# Reading an antibody interface on the SirP carrier domain

The target, the carrier domain of the nonribosomal peptide synthetase SirP from Leptosphaeria maculans: PIEGTTERIIQEIWKDLIPELGEVSALDNFLQIGGHSLLQARLTRQLGMALGNRIPLRIVIQNPVLRDLALAIDKHI

The starting antibody Fv: VH: QITLKESGPTLVKPTQTLTLTCTFSGFSPDVIYTVDSWIRQPPGKALEWLALIAFADRKRNNPSLKSRLTVTKDTSKNQVVLTMTNMDPVDTATYYCARLELETDEEYWGQGTLVTVSS VL: DIQMTQSPSSLSTSVGDRVTITCRASQGVSKWVAWYQQKPGKAPKLLIYEASSLQSGVASRFSGSGSGTDFTFTISSLQPEDVATYFCQQDPAFPLTFGQGTKLEIK

The site was mostly helical, mixing hydrophobic residues (L17, L38, L57, I61) with polar H36 and S37 and positively charged R42 and R45. Binder residues are marked HC or LC for heavy or light chain, and unmarked residues are the target's. Numbering runs sequentially along each chain.

All structures and changes in binding described here were predicted, and none was measured. Each variant was built on and compared with the current lead, initially the starting design.

## Around H36, S37 and Q46

The first variant paired HC R60F with HC E106R. The arginine had grazed G35 and H36, while the glutamate had no lasting target contact. Predicted affinity fell. No reliable pose emerged, and the effects of the two charge changes could not be separated.

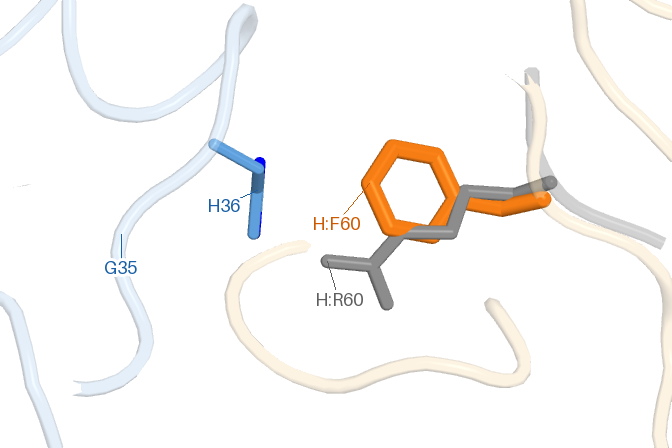
HC R60F near G35 and H36, with the old side chain gray, the new one orange and target residues blue. Here and below, any dashes link polar atoms that lie close in one sampled model; only those that persist from model to model count as bonds in the text.

HC A54L enlarged a CDR-H2 alanine that just reached S37. The variant scored below the current lead. Its pose was uncertain, but a branched hydrocarbon may have been a poor neighbor for the serine hydroxyl.

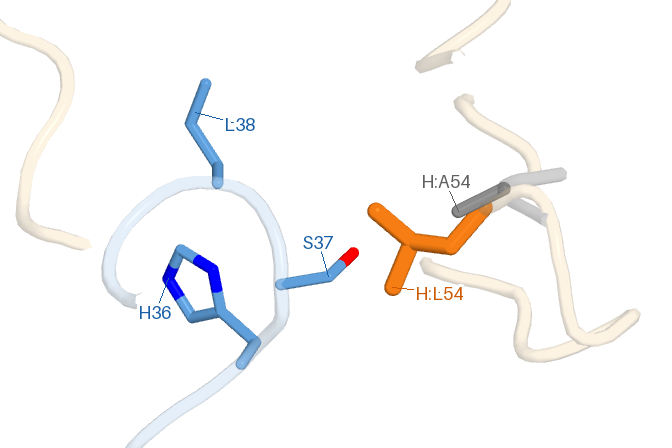
HC A54L beside H36, S37 and L38.

LC K31Q removed the charge from a CDR-L1 lysine that brushed Q46. The swap was predicted to be deleterious. The glutamine could not be placed confidently, and the lysine's faint contact offered little explanation.

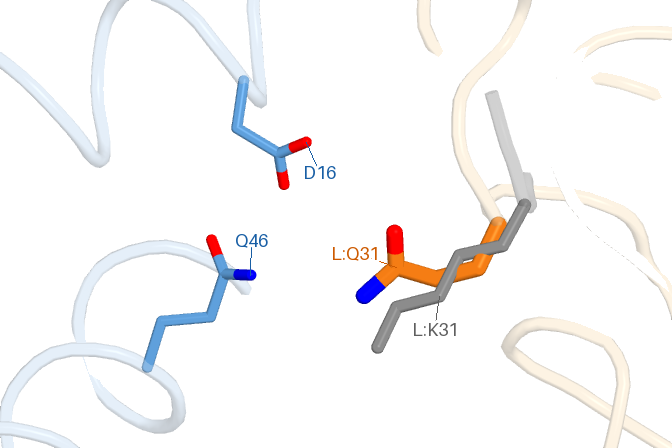
LC K31Q with D16 and Q46.

HC R60K came with HC L102D. The arginine had skirted G35 and H36, and the CDR-H3 leucine had rested against S37, L38 and A41. The predicted loss was large. No dependable pose resulted. Putting a carboxylate against a largely nonpolar patch was plausibly the greater cost, though neither swap was tested alone.

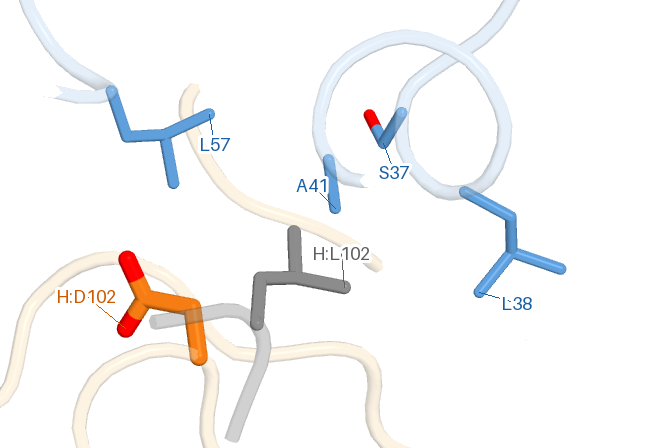
HC L102D laid onto the earlier design's pose, with S37, L38, A41 and L57.

HC R60L and LC K31S replaced two basic residues that lightly touched the target, the first at G35 and H36 and the second at Q46. This variant was predicted to bind much more weakly. Its geometry remained unresolved, but these side chains may have mattered more than their sparse contacts suggested.

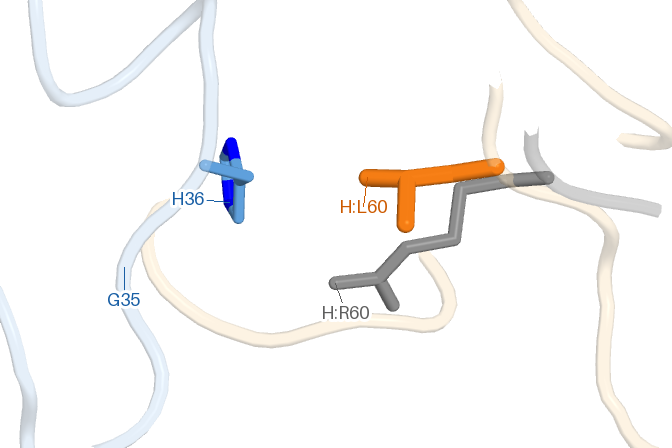
HC R60L next to G35 and H36.

## The surface from H36 to R42

HC A54D was combined with LC P92A. The alanine had lain at the edge of S37, and the CDR-L3 proline had made a backbone hydrogen bond to H36. Predicted affinity rose sharply, and both swaps entered the current lead.

HC D54 packed against S37 and hydrogen-bonded to it, while LC A92 only grazed R42. Elsewhere, LC D91 gained a backbone hydrogen bond to R42, HC R58 lost its hydrogen bond to Q40, and LC E50 lost its salt bridge to R42. A short carboxylate suits a serine hydroxyl, and removing proline may have let CDR-L3 settle differently, but neither swap could be credited alone.

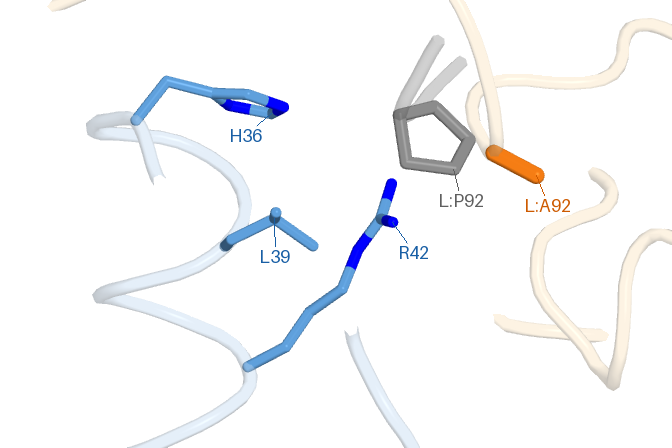
LC P92A with H36, L39 and R42.

HC V35Y put an aromatic ring in CDR-H1, where valine had lightly touched S37 and L38. The result was a predicted loss. Both the tyrosine and LC D91 now packed against L38, so added contact was not enough. Perhaps the ring crowded neighboring loops.

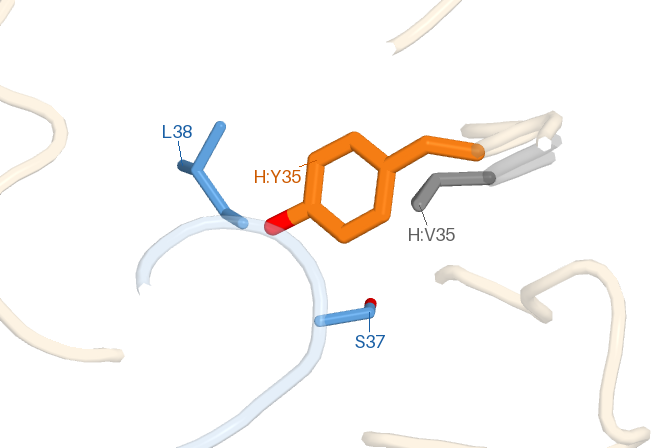
HC V35Y near S37 and L38.

HC D54E lengthened the aspartate bonded to S37, while HC L100D replaced a leucine that just reached L38. The pair scored below the current lead. Glutamate kept the hydrogen bond and packing at S37, whereas HC D100 had no steady partner on the target. Either a strained fit of the longer side chain or the new charge near L38 could have been responsible.

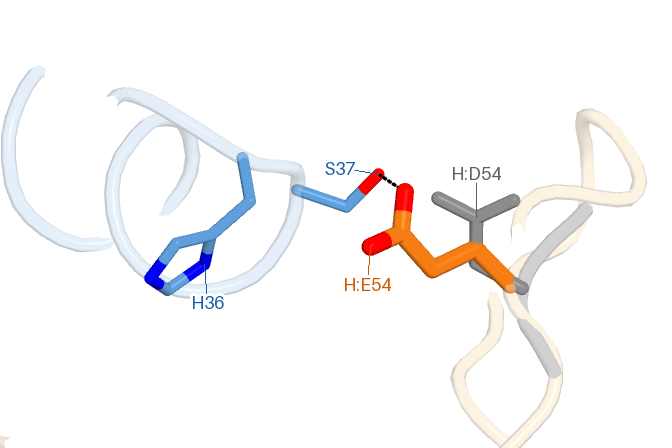
HC D54E beside H36 and S37.

LC A92S added a hydroxyl to the alanine grazing R42. The swap was predicted to be neutral, and alanine stayed. Serine made the same marginal contact, suggesting that its hydroxyl found nothing useful to do.

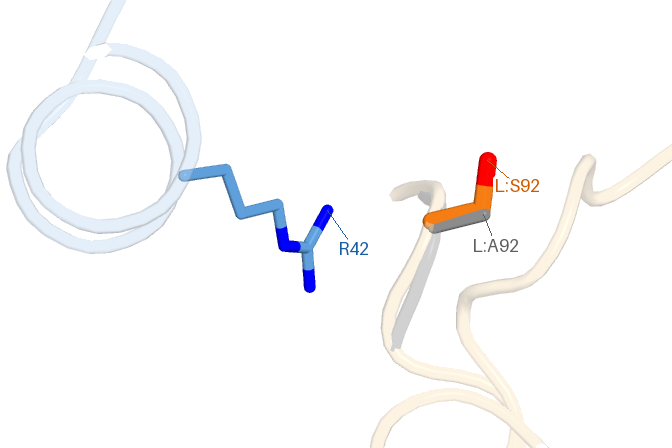
LC A92S next to R42.

LC F94Y added a hydroxyl to a ring lying against H36 and L38. Predicted affinity fell. Tyrosine kept H36 but no longer packed against L38, although LC D91 now did. The more polar ring may have been less suited to covering that leucine.

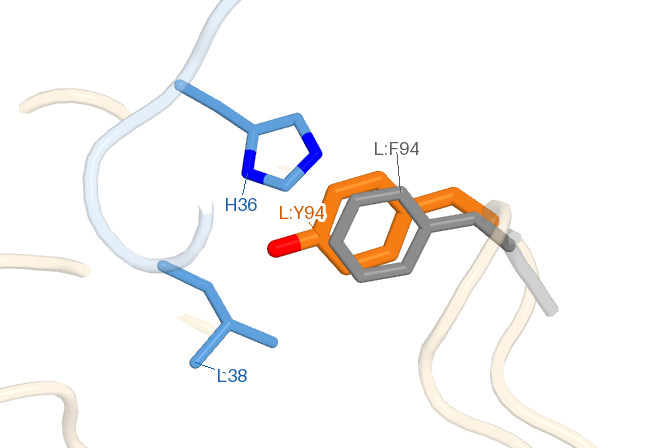
LC F94Y with H36 and L38.

## The face bearing R42 and R45

HC D105T replaced a CDR-H3 aspartate that formed a salt bridge with R45. The variant was predicted to bind more tightly and became the current lead. Threonine scarcely reached R45, so the contacts did not explain the gain. Charged groups pay to shed water, and with LC E50 also pairing with R45, a second carboxylate may not have repaid that cost.

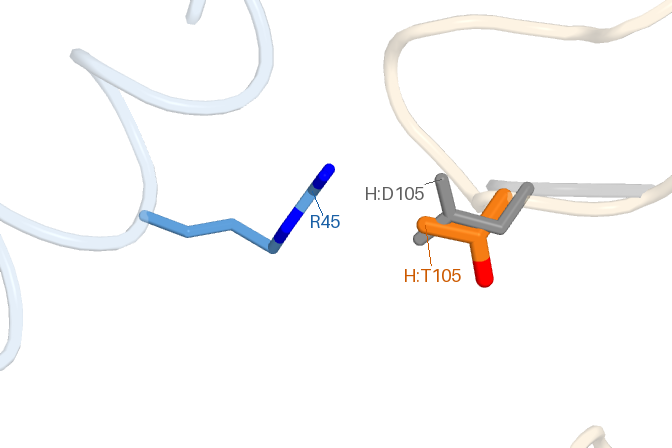
HC D105T beside R45.

LC W32M exchanged a CDR-L1 tryptophan resting on L17 and R42 for a flexible side chain. Predicted affinity was essentially unchanged, and tryptophan was retained. Methionine packed against L17, L39 and R42, and LC E50 regained its salt bridge to R42, but HC L102 lost its packing against L38. These changes may have offset one another.

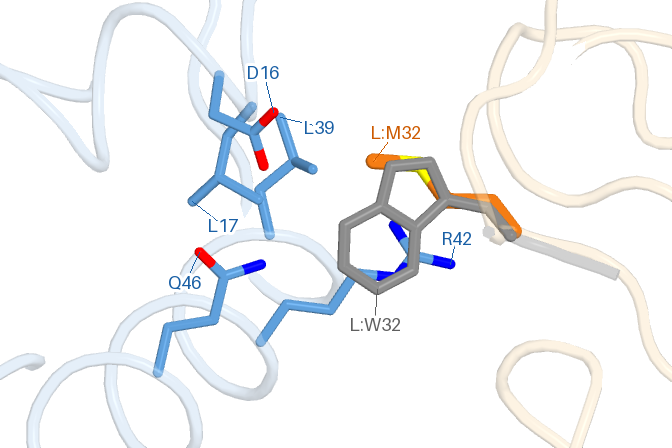
LC W32M among D16, L17, L39, R42 and Q46.

## The L57 and I61 patch and the rim at Q46

HC F55W enlarged the CDR-H2 ring that lay against I61. The swap was predicted to be deleterious. Tryptophan reached both S37 and I61, while HC L102 lost its packing against L38. The larger ring may have gained its own contact by disturbing the fit nearby.

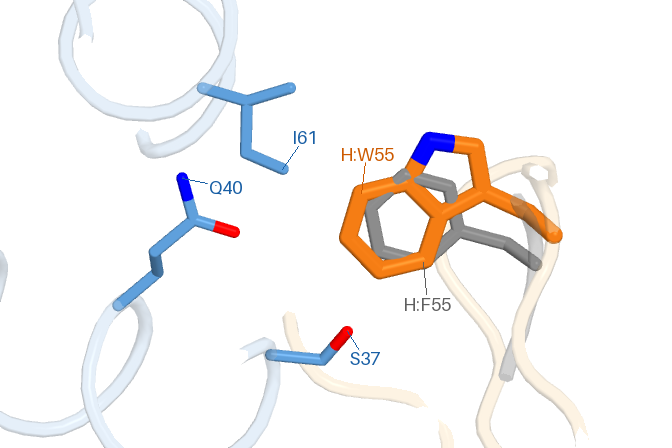
HC F55W with S37, Q40 and I61.

LC K31Q was tried again, now in a lead whose lysine brushed Q46 and M49. It scored about level with the current lead and was not kept. Glutamine retained only a faint contact with Q46. Since the same swap had been a predicted loss in the starting design, its effect apparently depended on the surrounding interface.

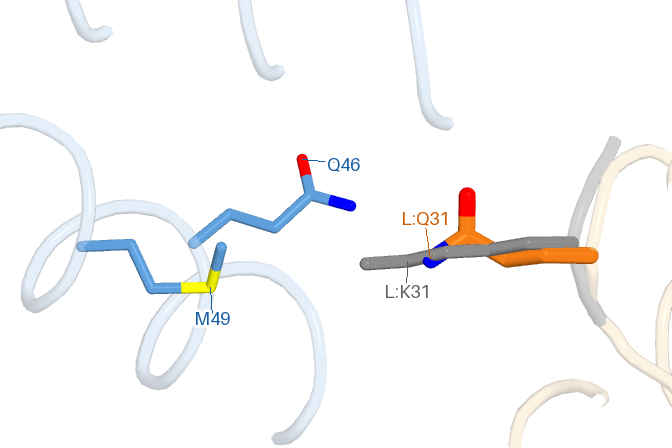
LC K31Q near Q46 and M49.

HC E103Y replaced a CDR-H3 glutamate that leaned on L57. Predicted affinity fell steeply. Tyrosine kept L57 and added packing and a hydrogen bond with R54, so the contacts did not account for the result. The lost negative charge or the added bulk might have outweighed them.

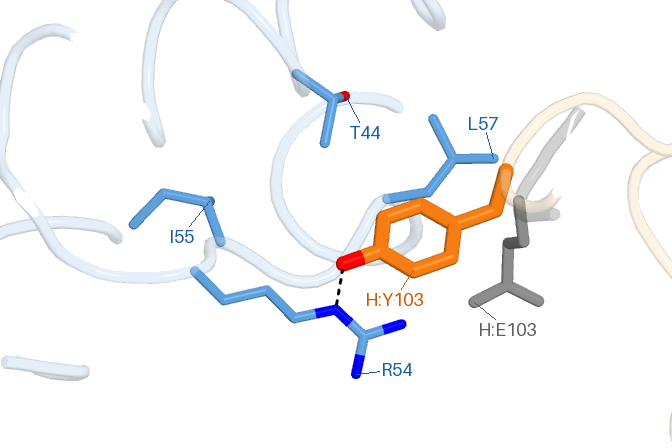
HC E103Y among T44, R54, I55 and L57.

HC D54S and HC F55Q changed the aspartate bonded to S37 and the ring against I61 together. The variant scored far below the current lead. No trustworthy pose was obtained, but removing adjacent polar and hydrophobic contacts probably loosened the hold of CDR-H2.

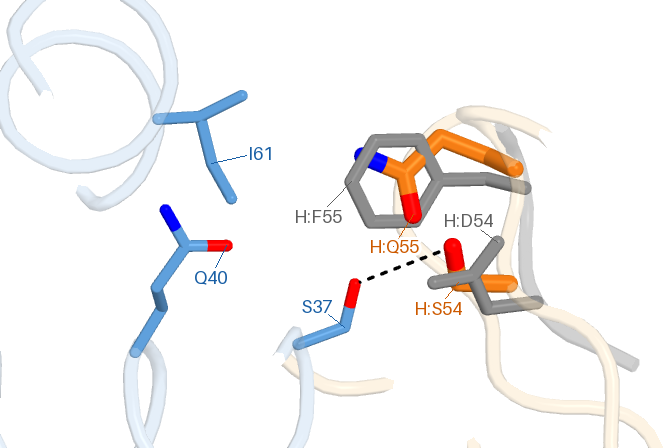
HC D54S and HC F55Q with S37, Q40 and I61.

HC F55N was paired with HC R58N. Phenylalanine had covered I61, and arginine had skimmed L31, S37 and Q40. A large predicted loss followed. Neither asparagine held a steady target contact, suggesting that the short amides lacked the reach or nonpolar surface needed, though their individual costs were unknown.

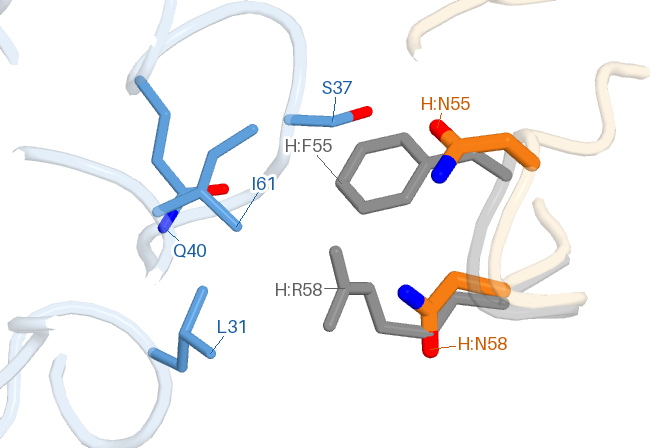
HC F55N and HC R58N with L31, S37, Q40 and I61.

## The interface as a whole

The best design carried HC A54D, HC D105T and LC P92A. It was predicted to bind much more tightly than the start, with moderate confidence in the modelled interface.

Its sequence: VH: QITLKESGPTLVKPTQTLTLTCTFSGFSPDVIYTVDSWIRQPPGKALEWLALIDFADRKRNNPSLKSRLTVTKDTSKNQVVLTMTNMDPVDTATYYCARLELETTEEYWGQGTLVTVSS VL: DIQMTQSPSSLSTSVGDRVTITCRASQGVSKWVAWYQQKPGKAPKLLIYEASSLQSGVASRFSGSGSGTDFTFTISSLQPEDVATYFCQQDAAFPLTFGQGTKLEIK

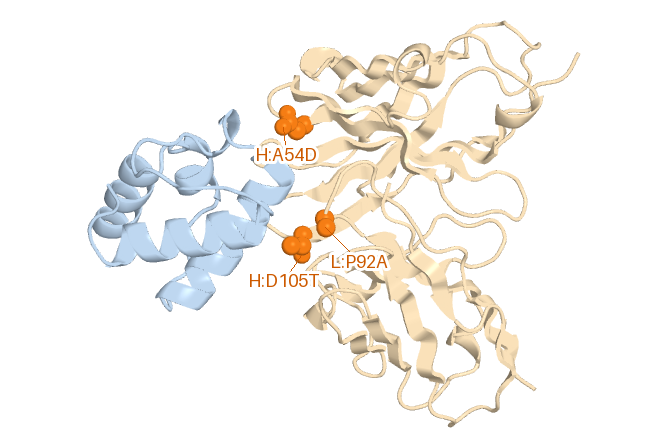
The final complex, with the target pale blue, the binder pale orange and side chains that differ from the start as orange spheres.

The predictions favored nonpolar cover for the target's hydrophobic residues: HC Y33 and HC F55 at I61, and HC V35, HC L102 and LC F94 around L38. Against L17 and R42, LC position 32 accepted tryptophan or methionine. The favored polar contacts were HC D54 with S37, LC D91 with R42 and LC E50 with R45. Glutamate was preferred to tyrosine at HC 103 and threonine to aspartate at HC 105, while alanine and serine served about equally at LC 92.

The predictions argued against bulkier side chains at HC 35 and HC 55, leucine at HC 54 and a hydroxyl on LC F94. On the less direct evidence of paired swaps, they also disfavored replacing HC R60, putting small amides at HC 55 and placing carboxylates at HC 100 or HC 102 near L38. Extra contacts alone were a poor guide to predicted affinity.